The starting design was an 85-residue helical minibinder that laid its second helix across a mostly helical face of a DUF3572 family protein from a Paracoccaceae bacterium.

Target: MAGNRYNAEQAELLAIKVLEWIATNPTIFASFLNFRCSTRESITENYGNSEFLASVMDFLLMQKDVLILECCQYVSVSPDDPMKARRALPGGEEFNWT

Starting binder: MSLIEKIMELLREAEHADPSTRRRLLYLILFLLHVLRSEGKDDGPEAAIIIEAARKVLRSDDPKEFKKFVKAFREFRDKQAKANQ

Predicted complex (target, then binder):
């Protein structure tokens, strides 16, 4: 079923929801901007860019498990969903080891 | 361009967009509302009210709630512009 897998559109939407969650906490938001070496203005220019949205998911997946779970609770997804979504975004082949 | 002006631009796009595009734009608007609240010089109870209104639109998936939100945000913008004069 589509609900058990992420296609690119669903993964991009999750990344935008994660971006919203990042913005709720100034400390997390500052960390994200440093991770991207960017400004909030660049976010509004890149939100439709799949590579940018993949970097949002990379940022989330780098956080400690407790923080990842807080995000998943906020956006109402399973703790497994961030990795599934990341696989559907550019560069996601790196997460499909044989 | 100010955050409020960018949000208005996105709202105009959302008014004319298909439902899936409108949903993506609403989440981006919600992100920008959090930025506005966080970076504003006051934590603005009005910004928190608008944020909750946006979340209600996303939960309802109701065109009537979207139109109410657009109207409420325009009033918020107008109050901010008047307060700055």
């Amino acid at each position: 079923m589509a609900g058990n897998r992420y296609n690119a559109e669903q993964a991009e939407l999750l990344a935008i929801k994660v971006l919203e969650w990042i913005a709720t906490n100034p400390t997390i938001f500052a960390s994200f901007l440093n991770f991207r070496c960017s400004t909030r203005e660049s976010i509004t220019e890149n939100y439709g860019n799949s590579e940018f949205l993949a970097s949002v998911m990379d940022f989330l997946l780098m956080q400690k498990d407790v923080l990842i779970l807080e995000c998943c609770q906020y956006v109402s997804v399973s703790p497994d969903d961030p990795m599934k979504a990341r696989r559907a975004l550019p560069g996601g082949e790196e997460f499909n080891w044989t | 361009m100010s955050l409020i002006e960018k949000i208005m631009e996105l709202l105009r796009e959302a008014e004319h967009a298909d439902p899936s595009t409108r949903r993506r734009l609403l989440y981006l608007i919600l992100f920008l509302l959090h930025v506005l609240r966080s970076e504003g010089k006051d934590d603005g109870p009005e910004a928190a009210i608008i944020i909750e209104a946006a979340r209600k639109v996303l939960r309802s998936d109701d065109p009537k709630e979207f139109k109410k939100f657009v109207k409420a945000f325009r009033e918020f913008r107008d109050k901010q512009a008047k307060a700055n004069q």

All structures here were computer models, and the effects on binding were predicted from them rather than measured.

The binder's F31 sat in the middle, among target residues L19, E20, A23, F29 and I43. To one side, binder R24 paired with target E12 and binder L28 leaned on target Y47. To the other, binder H34 and R55 both engaged target E20. Each variant was built on the template, meaning the best design so far, and every mutation was in the binder.

## Variant 1: L28R

With L28R, the complex was predicted to be less stable. Arginine still reached target Y47 from helix 2, but binder F31 lost touch with target E20 and F29, even as a few contacts formed elsewhere. A long, charged side chain probably suited this hydrophobic spot poorly. The template kept its leucine.

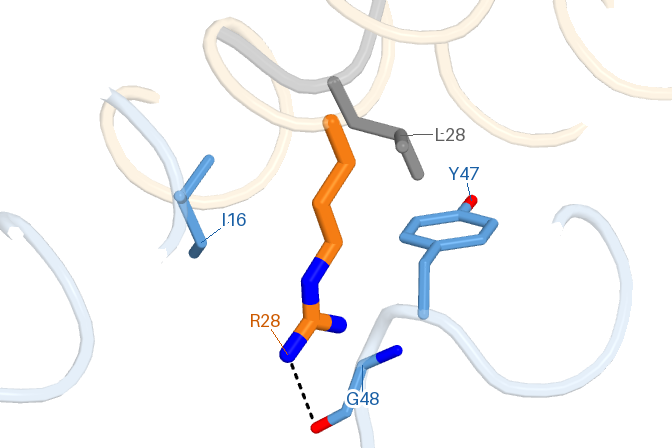
L28R beside target I16, Y47 and G48, with the old side chain in gray, the new one in orange and target residues in blue. Throughout, dashed lines are the polar contacts of just the one model drawn; only those that persist from model to model count as bonds in the text.

## Variant 2: E13Q and R24I

Once E13Q and R24I were introduced, the target was expected to be held far more weakly. Isoleucine touched target E9 and L13, but arginine's salt bridge to target E12 and its contact with I16 were gone. Binder position 13 lost only a glancing touch with target Y47. The missing charge pair seemed the likelier cause, though neither mutation was tested alone. Both were dropped.

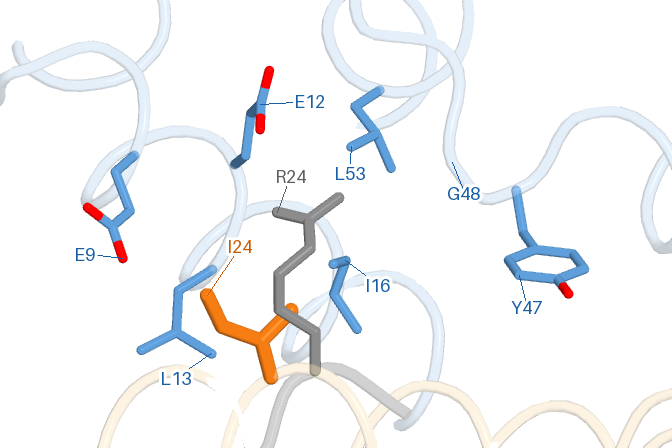
R24I with target E9, E12, L13 and I16.

## Variant 3: R23E and H34N

What R23E and H34N did to predicted binding was strengthen it. Binder R23 had placed a positive charge near target K17, whereas glutamate just grazed K17 and L13. The smaller N34 preserved histidine's hydrogen bond to target E20 and its contacts with A23 and T24. Relief of charge repulsion was a plausible explanation, but the two contributions could not be separated. This variant became the template.

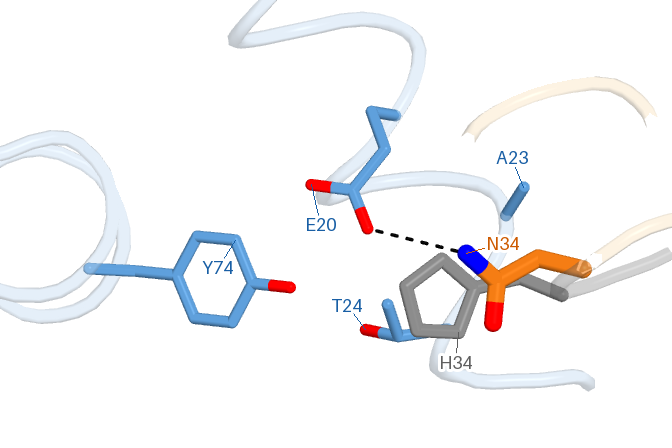
H34N with target E20, A23, T24 and Y74.

## Variant 4: K6F

When the binder took on K6F, the computed result was a loss of binding. Lysine and phenylalanine both rested against target T44 and Y47 from helix 1, so the ring found no new partner. Binder L28 slipped off target I16, but the contacts offered no clear explanation. K6 stayed.

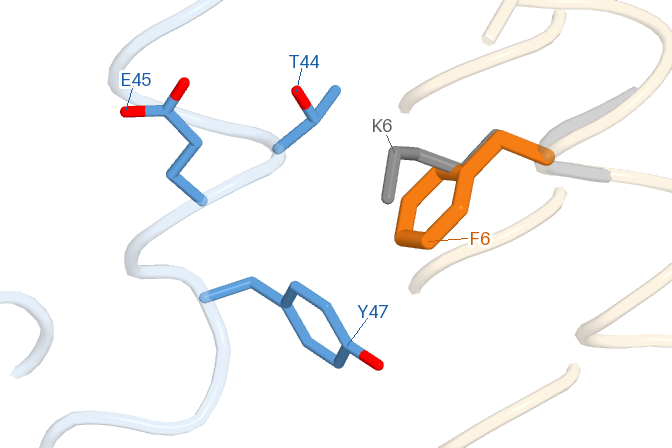
K6F with target T44, E45 and Y47.

## Variant 5: L28I

The L28I mutation boosted predicted affinity for the target. Isoleucine met target I16 and Y47, as leucine had in the template, and binder Y27 picked up a contact with target L13. Branching closer to the backbone may have given a snugger fit with the same hydrophobic bulk. L28I joined R23E and H34N in the template.

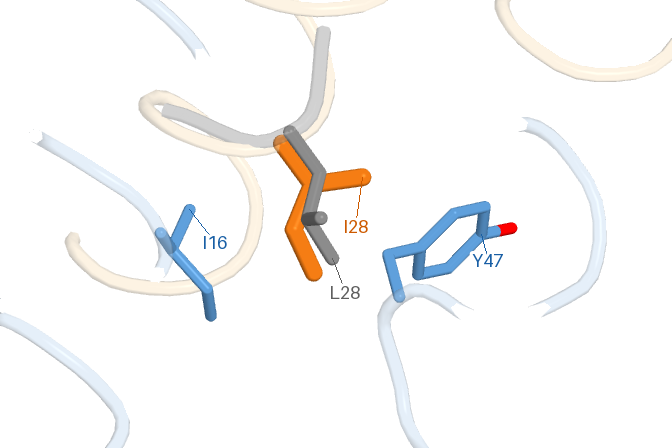
L28I with target I16 and Y47.

## Variant 6: R24Q and L30V

With R24Q and L30V, the modelled complex was far less stable. Binder R24 had engaged target E12 and I16, and binder L30 had lain against target E20. The variant could not be placed reliably, so its contacts were unknown. Neutral glutamine cannot form a salt bridge, which may have mattered, as may valine's shorter reach. Neither was kept.

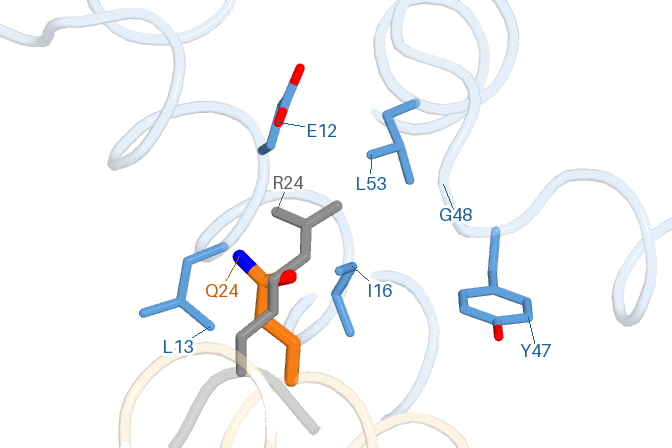
R24Q with target E12, L13 and I16.

## Variant 7: I7L and I28R

After I7L and I28R, the predicted hold on the target was much weaker. Position 7 on helix 1 had no lasting target contact with either side chain. R28 still met target I16 and Y47, but despite gains elsewhere, binder R24, Y27 and F31 lost contact with target I16, L13 and E20, respectively. As in variant 1, arginine may have unsettled its neighbors. The template was unchanged.

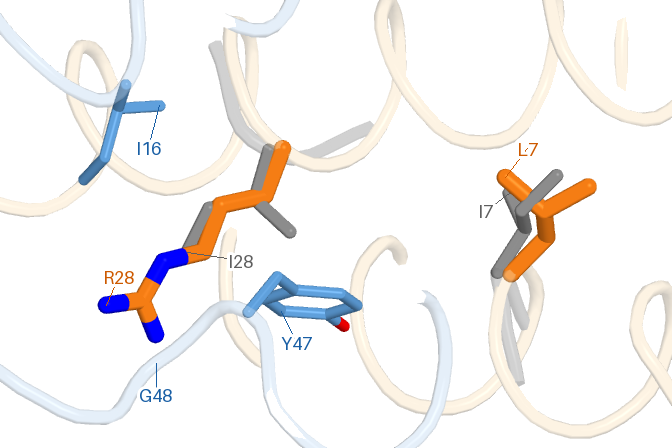
I28R and I7L with target I16, Y47 and G48.

## Variant 8: T21E and P63E

T21E and P63E left computed binding about as it was. Neither position 21 on helix 2 nor position 63 on helix 4 consistently touched the target, before or after, so the added negative charges presumably lay outside the interface. They were not carried forward.

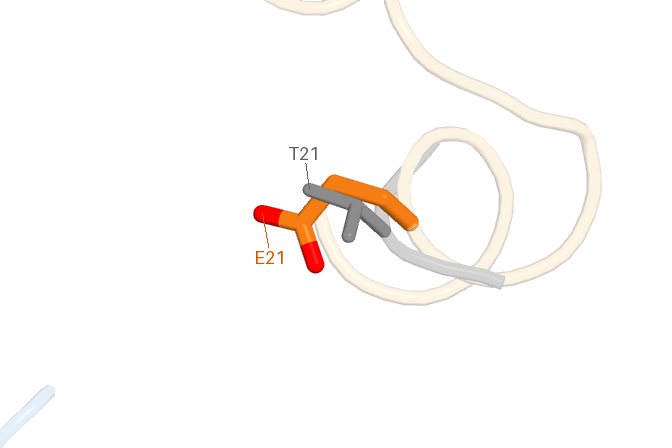
T21E, with no target residue near enough to be drawn.

## Variant 9: E13H

Giving the binder E13H brought essentially no change in predicted binding. Neither glutamate nor histidine at this helix 1 position made a persistent contact with the target, which probably explained the indifference. The template retained its glutamate.

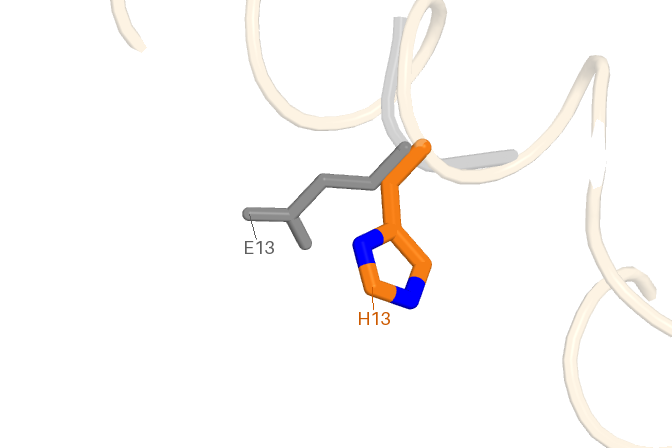
E13H, with no target residue within drawing range.

## Variant 10: R24K and I28R

The R24K and I28R mutations severely compromised predicted affinity. Lysine maintained the salt bridge to target E12 and the contact with I16, while R28 still touched target I16 and Y47, so the contacts did not explain the drop. The earlier results made arginine at 28 a suspect, but a cost from lysine could not be excluded. Both were discarded.

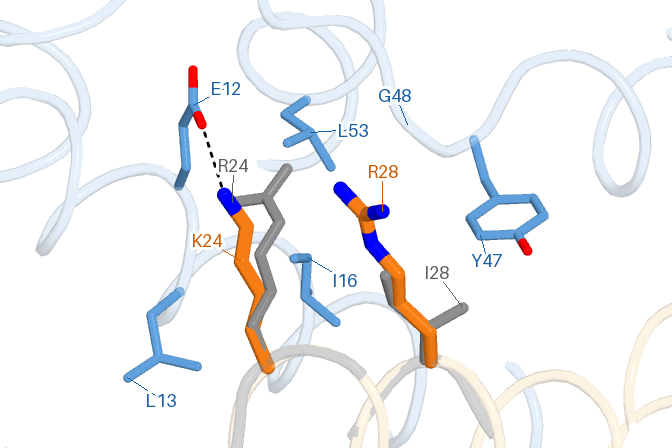
R24K and I28R with target E12, I16 and Y47.

## Variant 11: I28V and V35K

When the binder acquired I28V and V35K, the complex was expected to be less stable. The binder also sat differently. Position 28 traded target I16 and Y47 for L19. Position 35 left target F29 and T44, and its lysine instead formed a salt bridge with target E12, touched I16 and G48, and hydrogen-bonded to the G48 backbone. These new interactions apparently did not repay the loss of the original hydrophobic fit, and the template stood.

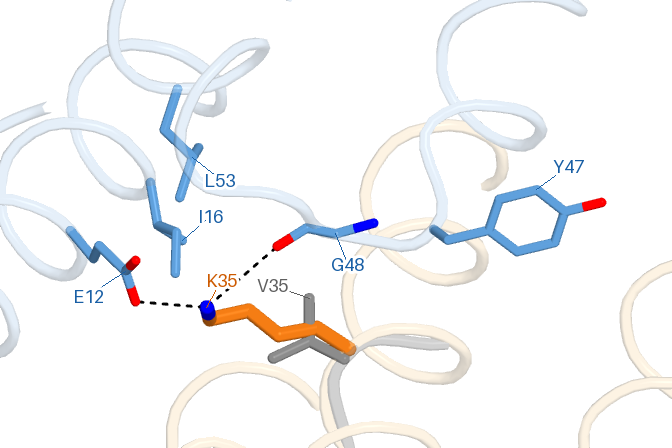
V35K with target E12, I16 and G48, the old binder overlaid on the new pose.

## Variant 12: L32T and S38E

With L32T and S38E in place, the target was held far more weakly in the model. The smaller, polar threonine gave up leucine's contacts with target T44 and Y47. In the template, S38 had hydrogen-bonded to target R40, but glutamate lay against target P26 instead of pairing with that arginine. Either loss could have contributed, and neither mutation was retained.

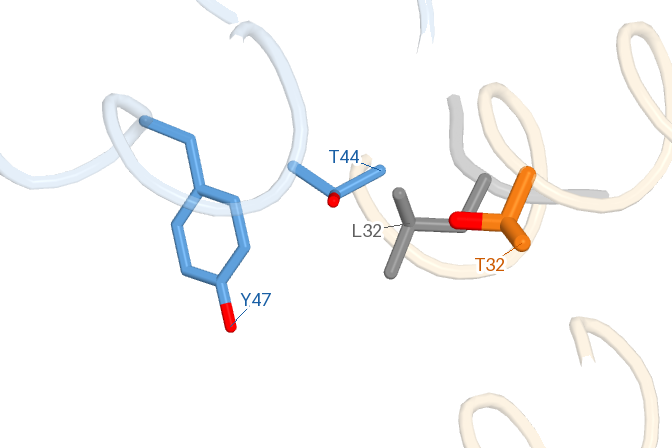
L32T with target T44 and Y47.

## Variant 13: L30Y and F31Q

What L30Y and F31Q did to modelled binding was weaken it sharply. The binder shifted to another pose, where Q31 hydrogen-bonded to target R36, replacing phenylalanine's contacts with target L19, E20, A23 and I43. Position 30 lost target E20 and found no regular partner. Removing the central aromatic ring probably cost the binder an anchor, although the bulkier Y30 may have shared the blame. The pair was dropped.

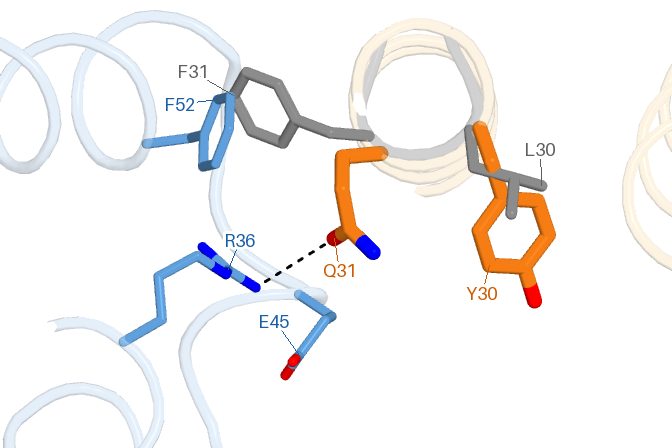
F31Q and L30Y with target R36, E45 and F52, the old binder overlaid on the new pose.

## Variant 14: N34Y and S38Y

Taking on N34Y and S38Y resulted in a large predicted loss of binding. Both rings found surfaces to lean on: target E20, A23 and T24 for Y34, and target P26 and F29 for Y38. However, the original hydrogen bonds to target E20 and R40 disappeared, and binder L3, L32 and V35 lost contacts around target T44 and Y47. Bulk seemed a poor substitute for small polar groups, even with a new salt bridge from binder E39 to target R40. Neither tyrosine was kept.

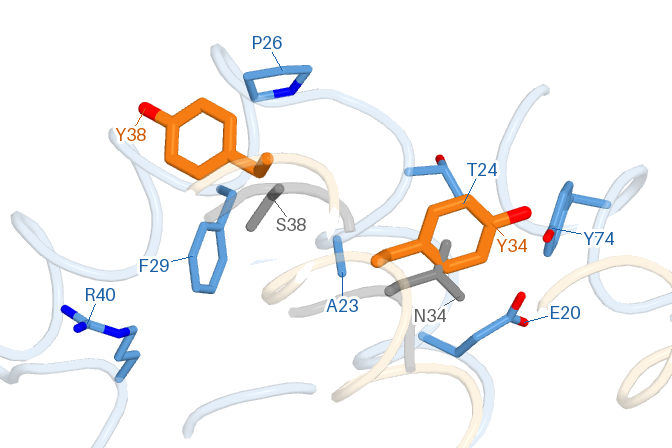
N34Y and S38Y with target E20, T24, P26, F29 and R40.

## Variant 15: R24E and L30F

The R24E and L30F mutations greatly reduced computed affinity. No trustworthy pose emerged, so the new contacts could not be read. In the template's arrangement, E24 would have faced target E12, turning attraction into repulsion, and F30 might have crowded target E20 where leucine had fitted. The template remained as it was.

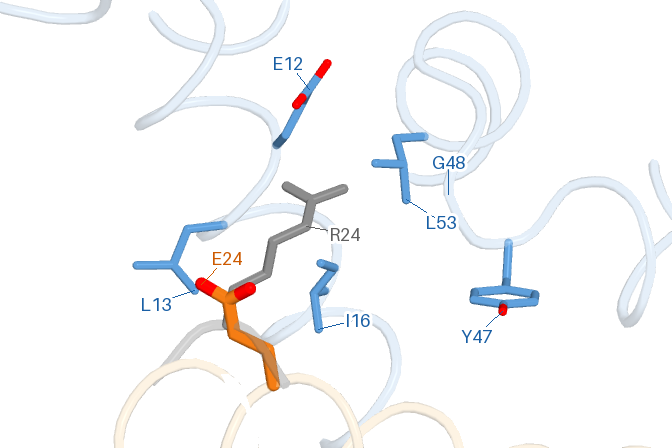
R24E with target E12, L13 and I16.

## Variant 16: L30R and R55H

With L30R and R55H, the predicted complex was less stable. R30 stayed against target E20 and added a salt bridge to it. On helix 3, however, the shorter H55 lost arginine's salt bridge to target E20 and its hydrogen bond to Y74. Binder Y27 also came off target L13. Supplying the positive charge from another position apparently did not compensate, and both mutations were set aside.

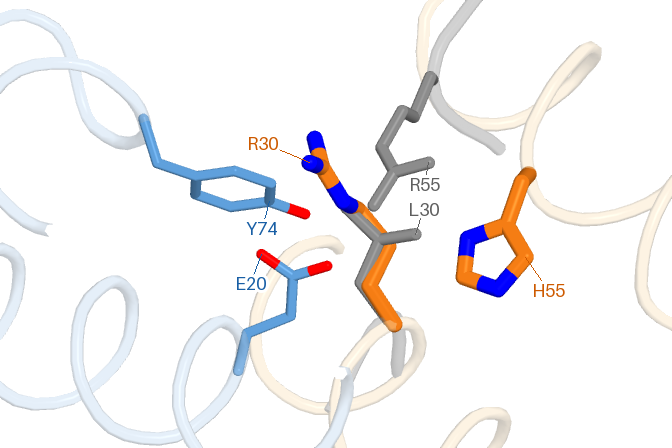
L30R and R55H with target E20 and Y74.

## The best design

The best design was variant 5, carrying R23E, L28I and H34N. It had a confidently modelled interface and was predicted to bind far better than the starting design.

Final binder: MSLIEKIMELLREAEHADPSTRERLLYIILFLLNVLRSEGKDDGPEAAIIIEAARKVLRSDDPKEFKKFVKAFREFRDKQAKANQ

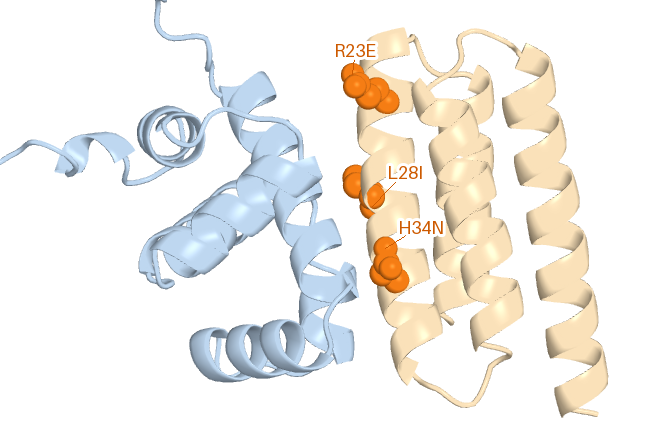
The final complex, with the target in pale blue, the binder in pale orange and the side chains from R23E, L28I and H34N as orange spheres.

## What this target wanted

The predictions favored a hydrophobic stripe along binder helix 2: aromatic F31 against target L19, A23 and I43, flanked by aliphatic I28, L32 and V35 covering target I16, Y47, T44 and F29. Position 28 gave the cleanest evidence, with isoleucine beating leucine and leucine beating arginine. On helix 1, lysine was preferred to phenylalanine at position 6.

Around that stripe, they favored matched polar partners: binder R24 for target E12, binder N34 for target E20, binder R55 for target E20 and Y74, and binder S38 for target R40. The best design also retained L30 and had no positive charge at position 23, near target K17. These preferences, like those at 31, 32 and 35, came from paired mutations and were less certain individually.

The predictions argued against charged or polar residues in the stripe, removing the positive charge at 24, and replacing small hydrogen-bonding residues with large rings. Mutations confined to positions outside the interface made little computed difference.